# Fitting a nanobody to the charged helices of an LprI-like protein

How can a binder grip a helical surface where glutamates and lysines lie among leucines, methionines and aromatic rings? Covering the nonpolar groups can also strip water from neighbouring charges, which then need new partners. That is the problem a nanobody faces on this target, a lysozyme inhibitor LprI-like N-terminal domain-containing protein.

None of these binders was made or tested; all structures and outcomes are computed predictions.

Target sequence: MRKLLIAGLLLLGAIAFAGKYENELTERMKVAEEKAQTGWDSGVRADMVNASLDLDKEWEKEMNKVYDLILKKLPAKEKTKFKSEQQKWLKNRESQVQKAYDKYTKEEGPRMAGELAASERLSITKERVLELAKRYDKMNVKK

Starting nanobody: DVQLVESGGGLVQPGGSLRLSCAASESIISISITAWYRQGPGEQRELVAVILIGGSTKYADSVKGRFTISRDNAKNMVYLLMSNLRPEDTAVYYCNRLGRSPWGQGTQVTVSS

Computed backbone of the complex, before any changes:
Amino acid sequence: MRKLLIAGLLLLGAIAFAGKYENELTERMKVAEEKAQTGWDSGVRADMVNASLDLDKEWEKEMNKVYDLILKKLPAKEKTKFKSEQQKWLKNRESQVQKAYDKYTKEEGPRMAGELAASERLSITKERVLELAKRYDKMNVKK
Amino acid sequence: DVQLVESGGGLVQPGGSLRLSCAASESIISISITAWYRQGPGEQRELVAVILIGGSTKYADSVKGRFTISRDNAKNMVYLLMSNLRPEDTAVYYCNRLGRSPWGQGTQVTVSS
């Protein structure tokens, strides 16, 4: 049973065949991801934090690109809703990062809190960019 | 919504070992910070271990040297290997993407002679 479930999960769970935009995005980001990994592997706390912050900036540039692509493709009456969605998302990200920083400062001290918060910000940004990339690919399939 | 499902808890004697598993419903583990938390009776949920996007791990002082967090991106799994268990490790253990809702039901670990 466990082997069959694992085999079934491998067949089904690997799922989401990435669309064209998402694949191109992932390929484009390989160099920045490799640079970040070098910083994370350095063992120097400042370099590790900066790796996360620098990679977050690169993902945010990609977020803005795909946000603009989606916006241009949307019907006029849906553009306002999408702009509002993105503004809410931006505010929520800042709130989530601040809550994480405050919590970890209390629990683990400010040095560790900074590292965790930078990594959390990167995770939140990257997840959004991939979500938007998937949305854009779906829009391109509907002809 | 991504679902994280905990398993592997049970009753063990002091000094024993358990491995907890965290299965994600989507291929999200490689791009998430995943953490194990625990909550004892009447206590607040506390961070136990965390694995960062780049693979670095951090631990609460109370479990350093005894617990190991790891992940398998291909299987979309995170694990907590607990060794040299003590009665104070008794708790419901949760895996979570760093405090995001929703929380799973957790898996009970009981360390008792």

Numbering runs sequentially along each chain, without an antibody scheme. Every substitution is in the binder, and each round builds on the best design so far, called the reference.

## Round 1: p.Leu98Met

Binder Leu98, in the CDR3 loop, rests against target Tyr104 and Glu120. Is predicted binding with p.Leu98Met tighter, looser or the same?

Result: About the same. Methionine touches the same two residues, suggesting that either nonpolar chain can fill this space. Leu98 stays.

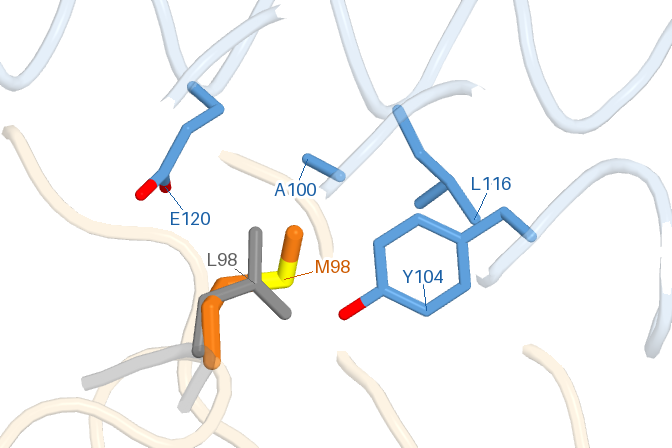
Close-up of p.Leu98Met, with the old side chain gray, the new one orange, and target Ala100, Tyr104, Leu116 and Glu120 blue. Each close-up shows one of several predicted models, with close polar atoms joined by dashes; the description keeps to bonds found in a majority of the models.

## Round 2: p.Ile28Arg and p.Arg97Asn

Binder Ile28 in CDR1 touches target Glu127, with which binder Arg97 in CDR3 forms a salt bridge. Where does a variant with p.Ile28Arg and p.Arg97Asn land relative to the reference?

Result: Below it in predicted binding, with no reliable bound structure. Losing the salt bridge is a plausible cause, but the two substitutions cannot be separated. Neither is kept.

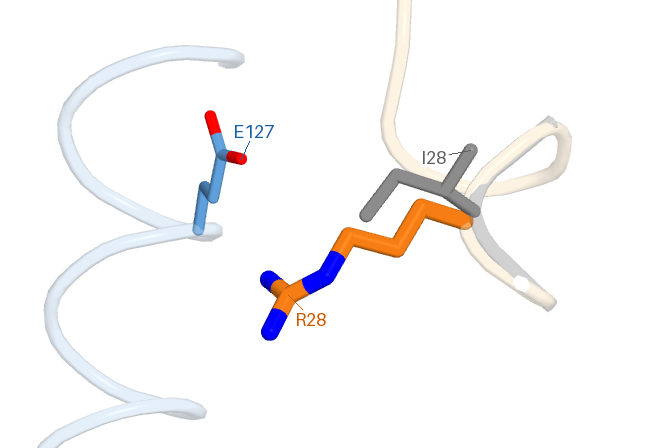
The p.Ile28Arg substitution beside target Glu127.

## Round 3: p.Lys58Tyr

Binder Lys58 in CDR2 lies against target Met112 and pairs with the charge of target Glu115. If we make p.Lys58Tyr, do we lose predicted affinity?

Result: No, the prediction is a large gain. Tyr58 contacts both residues and hydrogen-bonds to target Arg45 and Glu115, while binder framework Tyr37 gains a hydrogen bond to target Tyr104. In this setting, the ring may help by combining packing and polar contacts without putting a positive charge near the target's arginine. This variant becomes the reference.

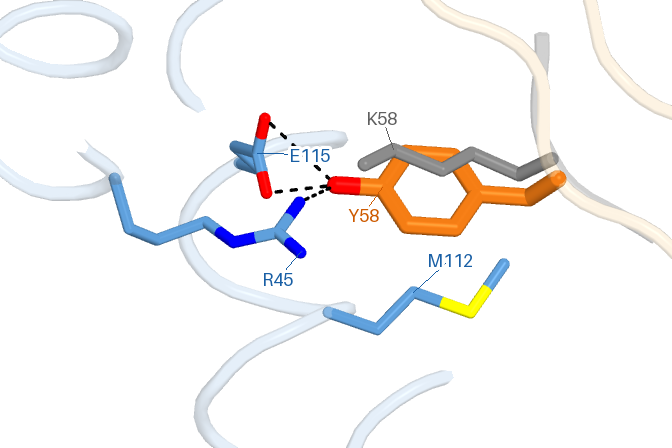
The p.Lys58Tyr substitution with target Arg45, Met112 and Glu115.

## Round 4: p.Tyr58Gln

Binder Tyr58 now engages target Arg45, Met112 and Glu115. How does p.Tyr58Gln alter the interaction?

Result: The predicted interaction is diminished. Glutamine still touches target Met112 and hydrogen-bonds to target Tyr104, but gives up the other two partners. Binder Arg100 also loses its hydrogen bond to target Ser123. A polar amide apparently cannot reproduce the ring's reach and packing, and Tyr58 stays.

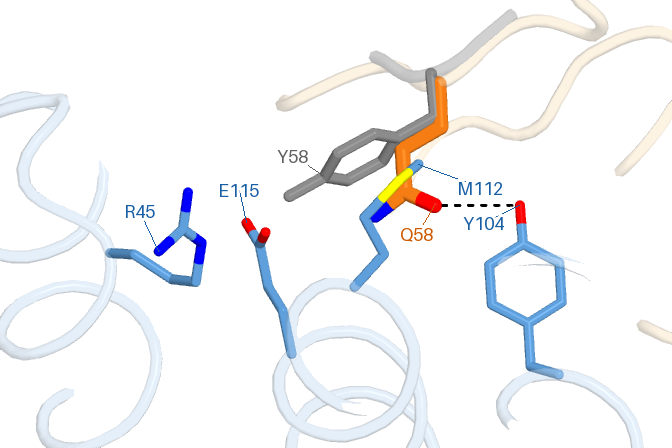
The p.Tyr58Gln substitution with target Arg45, Tyr104, Met112 and Glu115.

## Round 5: p.Ile33Tyr and p.Tyr58Leu

Binder Ile33 in CDR1 sits against target Ser119 and Glu120, while binder Tyr58 meets target Arg45, Met112 and Glu115. Is a variant with p.Ile33Tyr and p.Tyr58Leu expected to bind more tightly than the reference?

Result: No, it is predicted to bind far less tightly, and its placement is uncertain. Tyrosine may crowd position 33, and leucine lacks the hydroxyl used at 58; either could contribute. Both are dropped.

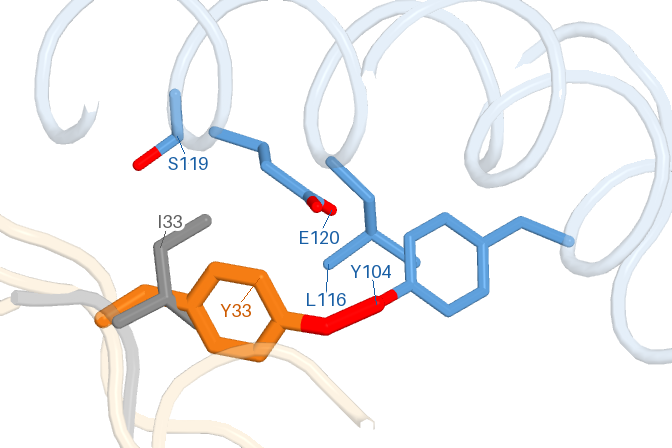
The p.Ile33Tyr substitution with target Tyr104, Leu116, Ser119 and Glu120.

## Round 6: p.Ile31Leu

Binder Ile31 in CDR1 makes a backbone hydrogen bond to target Ser123 and leans on target Lys126 and Glu127. What is the verdict on p.Ile31Leu: tighter, looser or the same?

Result: Looser, as modelled. Leucine keeps the hydrogen bond and the lysine contact but trades target Glu127 for Leu130. Since these side chains are isomers, branching probably matters here. Ile31 stays.

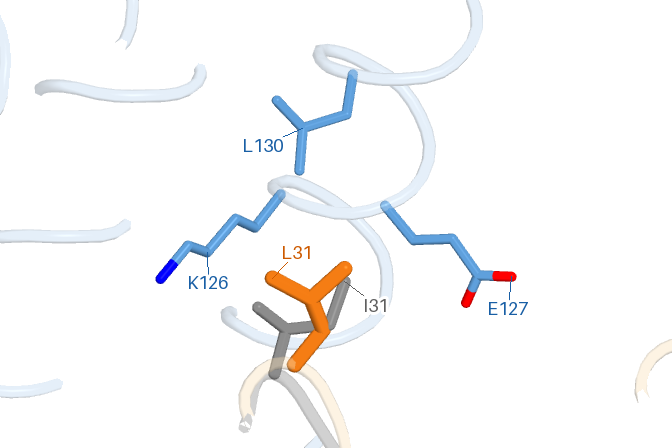
The p.Ile31Leu substitution with target Lys126, Glu127 and Leu130.

## Round 7: p.Arg100Asn

Binder Arg100 in CDR3 forms salt bridges with target Glu120 and Glu127 and a hydrogen bond with target Ser123. Where does p.Arg100Asn land against the reference?

Result: Far below it in predicted binding, and no dependable complex emerges. Short, neutral asparagine presumably cannot link two carboxylates as arginine's broad, positive tip does. Arg100 stays.

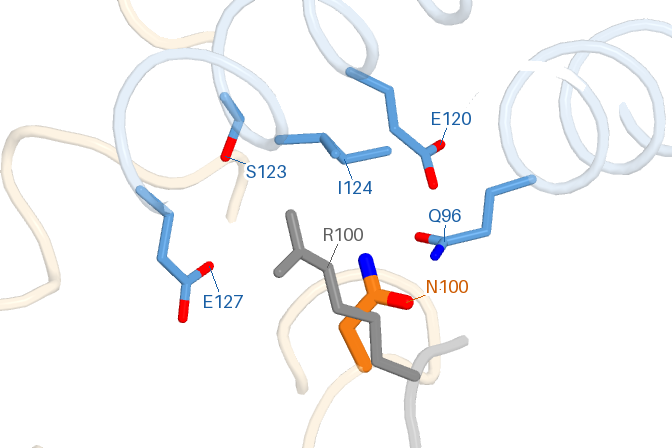
The p.Arg100Asn substitution with target Glu120, Ser123, Ile124 and Glu127.

## Round 8: p.Ile53Asn

Binder Ile53 in CDR2 nestles against target Leu122 and Ser123. Does p.Ile53Asn cost predicted affinity?

Result: Yes, computed affinity falls sharply, and the binder cannot be placed with confidence. An amide is likely a poor partner for the target's leucine, since it sheds water without receiving hydrogen bonds from that side chain. The reference is unchanged.

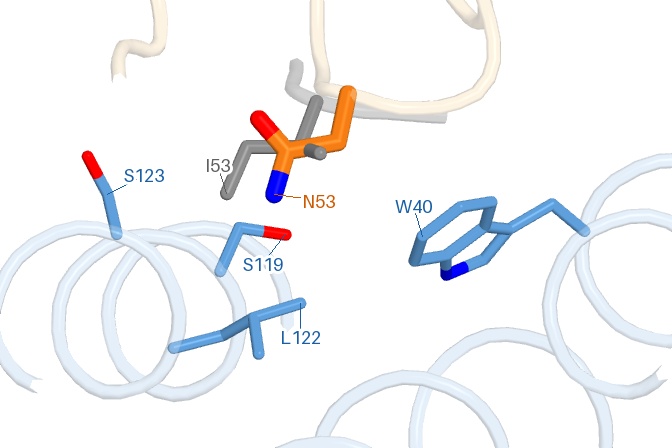
The p.Ile53Asn substitution with target Trp40, Ser119, Leu122 and Ser123.

## Round 9: p.Leu52Tyr

Binder Leu52 in CDR2 touches target Ser119. What does p.Leu52Tyr do to the interaction?

Result: The predicted interaction is greatly diminished. There is no trustworthy structure to inspect, but the larger, rigid ring may not fit against the helix. Leu52 stays.

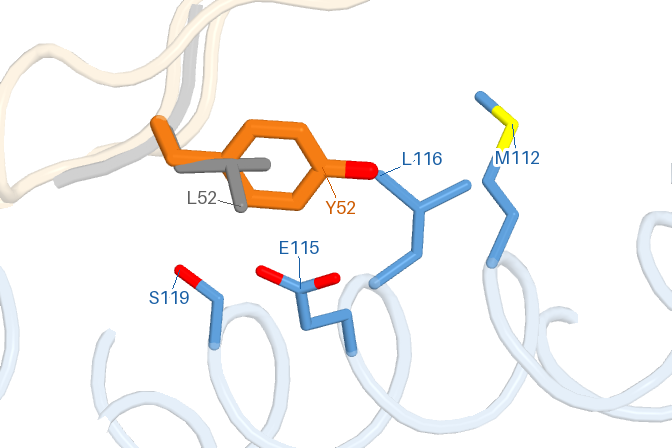
The p.Leu52Tyr variant laid onto the earlier design's pose, with target Met112, Glu115, Leu116 and Ser119.

## Round 10: p.Ser27Asp and p.Ile53Leu

Binder Ser27 in CDR1 has no lasting target contact, while binder Ile53 meets target Leu122 and Ser123. Do p.Ser27Asp and p.Ile53Leu together tighten predicted binding?

Result: Yes, modelled binding is tighter. Leu53 keeps both contacts and adds a backbone hydrogen bond to target Ser119, although binder Arg100 loses its bond to target Ser123. Asp27 finds no steady partner. Leucine may seat the loop better, but neither substitution can be credited alone. Both enter the reference.

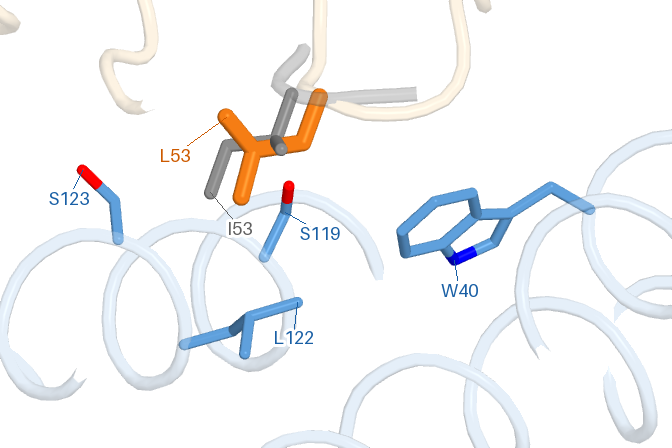
The p.Ile53Leu substitution with target Trp40, Ser119, Leu122 and Ser123.

## Round 11: p.Ser56Thr and p.Pro102Met

Binder Ser56 in CDR2 only grazes target Met48 and Glu115, and binder Pro102 in CDR3 has no consistent contact. Is predicted binding with p.Ser56Thr and p.Pro102Met tighter, looser or the same?

Result: Much looser. Thr56 settles against target Met48, Met102 remains unengaged, and the binder shifts. Binder Ile33 gains contact with target Ser123, but binder Leu47 and Leu98 part from target Tyr104 and Glu120, respectively, and binder Leu53 loses its backbone hydrogen bond. Threonine's extra methyl or the loss of proline's rigidity could drive the movement. Neither is kept.

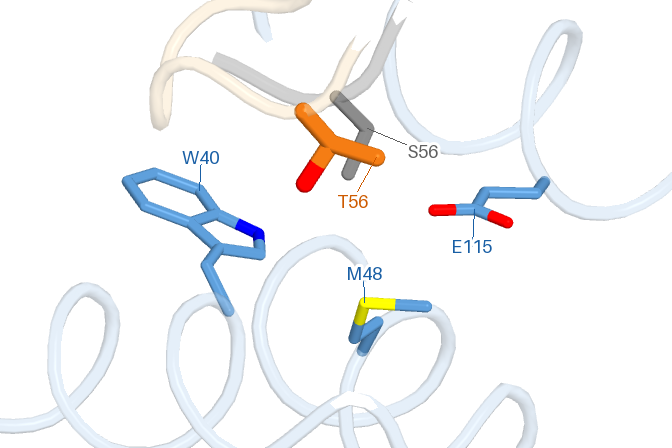
The p.Ser56Thr substitution with target Trp40, Met48 and Glu115.

## Round 12: p.Gly99Asp

Binder Gly99 in CDR3 makes no stable contact with the target. Where does p.Gly99Asp land relative to the reference?

Result: Above it in predicted binding. Asp99 lies against target Lys103 and Tyr104, forming a salt bridge with the first and a hydrogen bond with the second, which probably explains the gain. Binder Ile28 picks up target Glu127, and binder Val50 replaces binder Leu52 and Leu98 against target Leu116. Asp99 joins the reference.

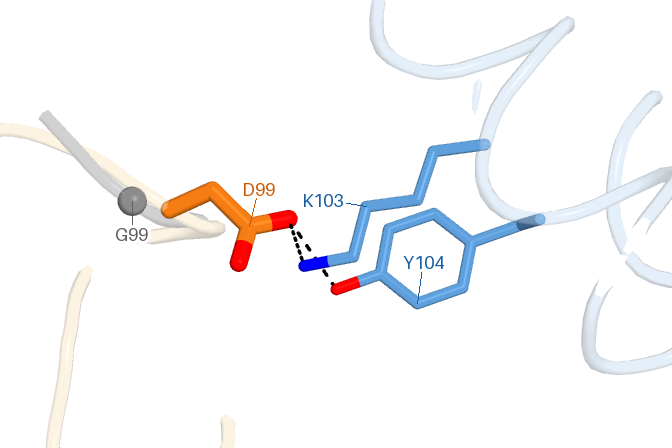
The p.Gly99Asp substitution with target Lys103 and Tyr104.

## Round 13: p.Leu53Tyr and p.Asp99Gly

Binder Leu53 contacts target Ser119, Leu122 and Ser123, and binder Asp99 holds target Lys103 and Tyr104. If we make p.Leu53Tyr and p.Asp99Gly, do we lose predicted affinity?

Result: Yes, it falls. Tyr53 keeps the backbone bond, touches target Trp40 and Leu122, and hydrogen-bonds to target Glu33 and Lys126, while Gly99 loses both partners. The ring's new contacts seem not to repay the loss of aspartate, though tyrosine's own effect is unresolved. The reference stands.

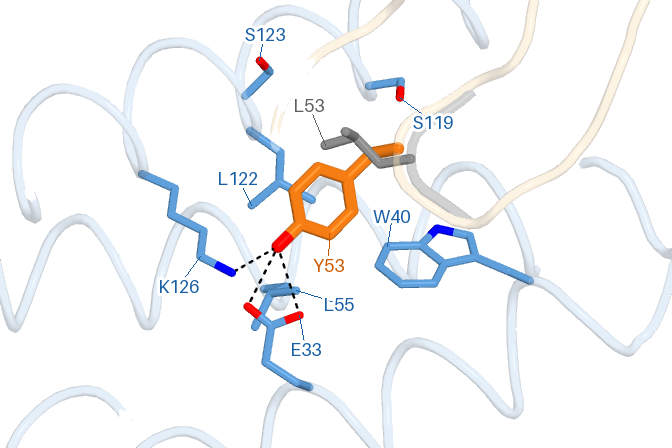
The p.Leu53Tyr substitution with target Glu33, Trp40, Leu122 and Lys126.

## Round 14: p.Gly54Tyr

Binder Gly54 in CDR2 makes a backbone hydrogen bond to target Gln37. How does p.Gly54Tyr change the interaction?

Result: The computed interaction is diminished. Tyrosine reaches target Trp40 and Met48 and hydrogen-bonds to target Glu115, but the backbone bond disappears. Glycine may permit a loop shape worth more than those added contacts, and it stays.

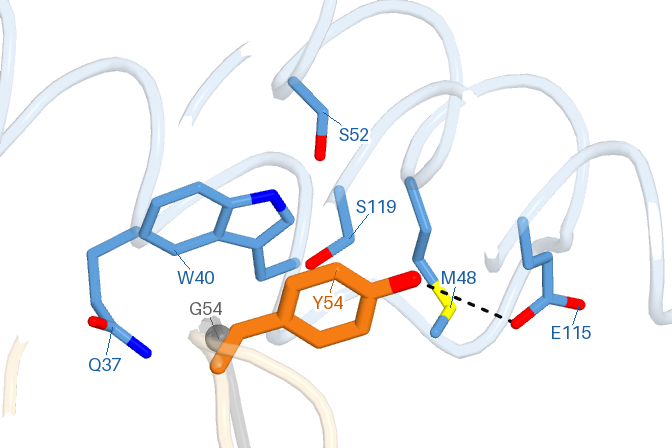
The p.Gly54Tyr substitution with target Gln37, Trp40, Met48 and Glu115.

## Round 15: p.Tyr58Lys and p.Asp99Val

Binder Tyr58 covers target Met112 and hydrogen-bonds to target Glu115, while binder Asp99 pairs with target Lys103 and Tyr104. Is a variant with p.Tyr58Lys and p.Asp99Val predicted to bind more tightly?

Result: No, less tightly. Lys58 forms a salt bridge with target Glu115 but sits near the like charge of target Arg45. Val99 merely touches target Lys103. Elsewhere, binder Arg100 gains packing, while binder Ile28 and Leu52 each lose a contact. Repulsion or the missing carboxylate could be responsible, and neither substitution is kept.

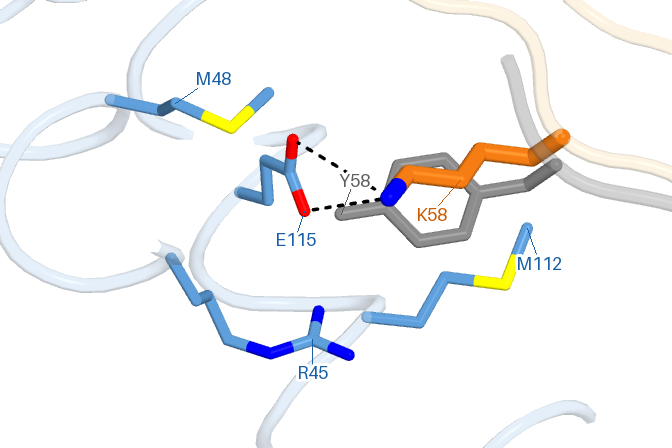
The p.Tyr58Lys substitution with target Arg45, Met48, Met112 and Glu115.

## Round 16: p.Tyr58Lys

Binder Tyr58 again starts against target Met112 and Glu115. What is the verdict on p.Tyr58Lys alone: tighter, looser or the same?

Result: About the same in predicted binding. Lysine touches target Met112, and its salt bridge to target Glu115 may offset its closeness to target Arg45. This points to p.Asp99Val as the likely liability in round 15. Tyrosine's advantage from round 3 evidently depends on context: it no longer bonds to that arginine in this reference, though the contacts do not fully explain the difference. Tyr58 stays.

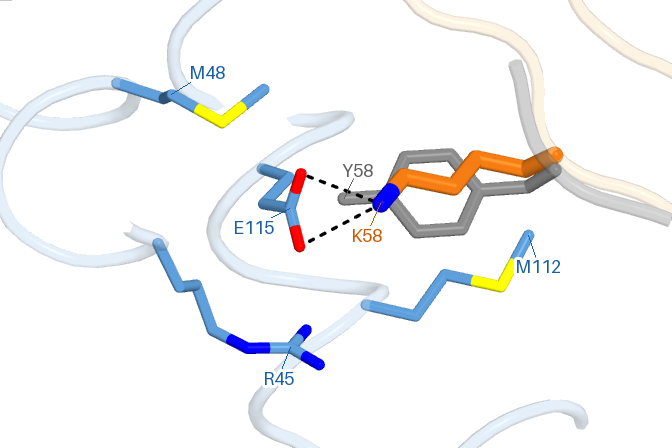
Close-up of p.Tyr58Lys among target Arg45, Met48, Met112 and Glu115.

## Round 17: p.Asp99Tyr

Binder Asp99 has a salt bridge to target Lys103 and a hydrogen bond to target Tyr104. Where does p.Asp99Tyr land against the reference?

Result: Below it in predicted binding. The ring contacts target Ala100, Lys103 and Tyr104 and hydrogen-bonds to the backbone of the last. Among other rearrangements, the salt bridge vanishes, as does the bond from binder Tyr37 to target Tyr104. As with glycine and valine, the missing negative charge is the likely cost. Asp99 stays.

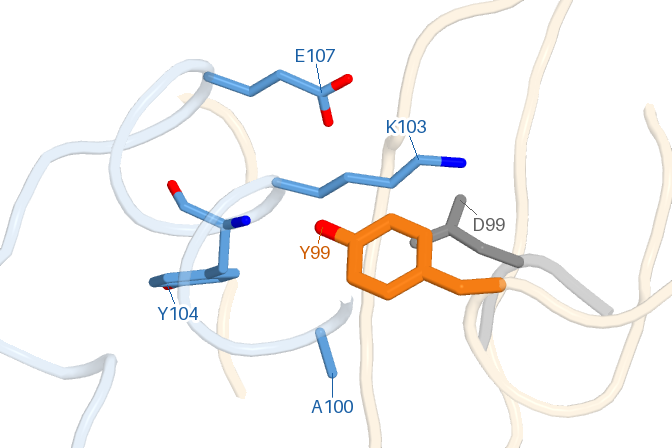
The p.Asp99Tyr substitution with target Ala100, Lys103, Tyr104 and Glu107.

## Which design comes out best?

The round 12 design, carrying p.Ser27Asp, p.Ile53Leu, p.Lys58Tyr and p.Gly99Asp, is predicted to bind far better than the start, and its interface is modelled with confidence.

Final sequence: DVQLVESGGGLVQPGGSLRLSCAASEDIISISITAWYRQGPGEQRELVAVILLGGSTYYADSVKGRFTISRDNAKNMVYLLMSNLRPEDTAVYYCNRLDRSPWGQGTQVTVSS

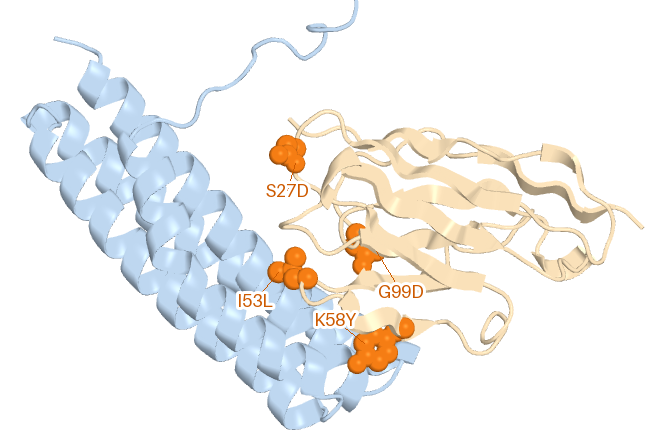
The whole final complex, with the target pale blue, the binder pale orange and the side chains that differ from the start as orange spheres.

## What does this target want from a binder?

The predictions favor matched charges in CDR3: binder Arg97 and Arg100 facing target Glu127, the latter also reaching target Glu120, and binder Asp99 facing target Lys103 and Tyr104.

Around these, they favor aliphatic side chains on the binder: isoleucine at 31, leucine at 52, leucine or isoleucine at 53, and leucine or methionine at 98. Binder Ile28 and Ile33 also supply packing, though neither is varied alone, and framework Tyr37 and Leu47 meet target Tyr104. Glycine suits binder position 54. Tyrosine suits 58, although lysine does about as well in the final setting.

The predictions argue against asparagine at binder positions 53 or 100, glutamine at 58, tyrosine at 52 or 54, removing the charge at 99, and combining Thr56 with Met102. Extra contacts from a larger side chain appear to be a poor trade when they displace a salt bridge at 99 or a backbone hydrogen bond at 54.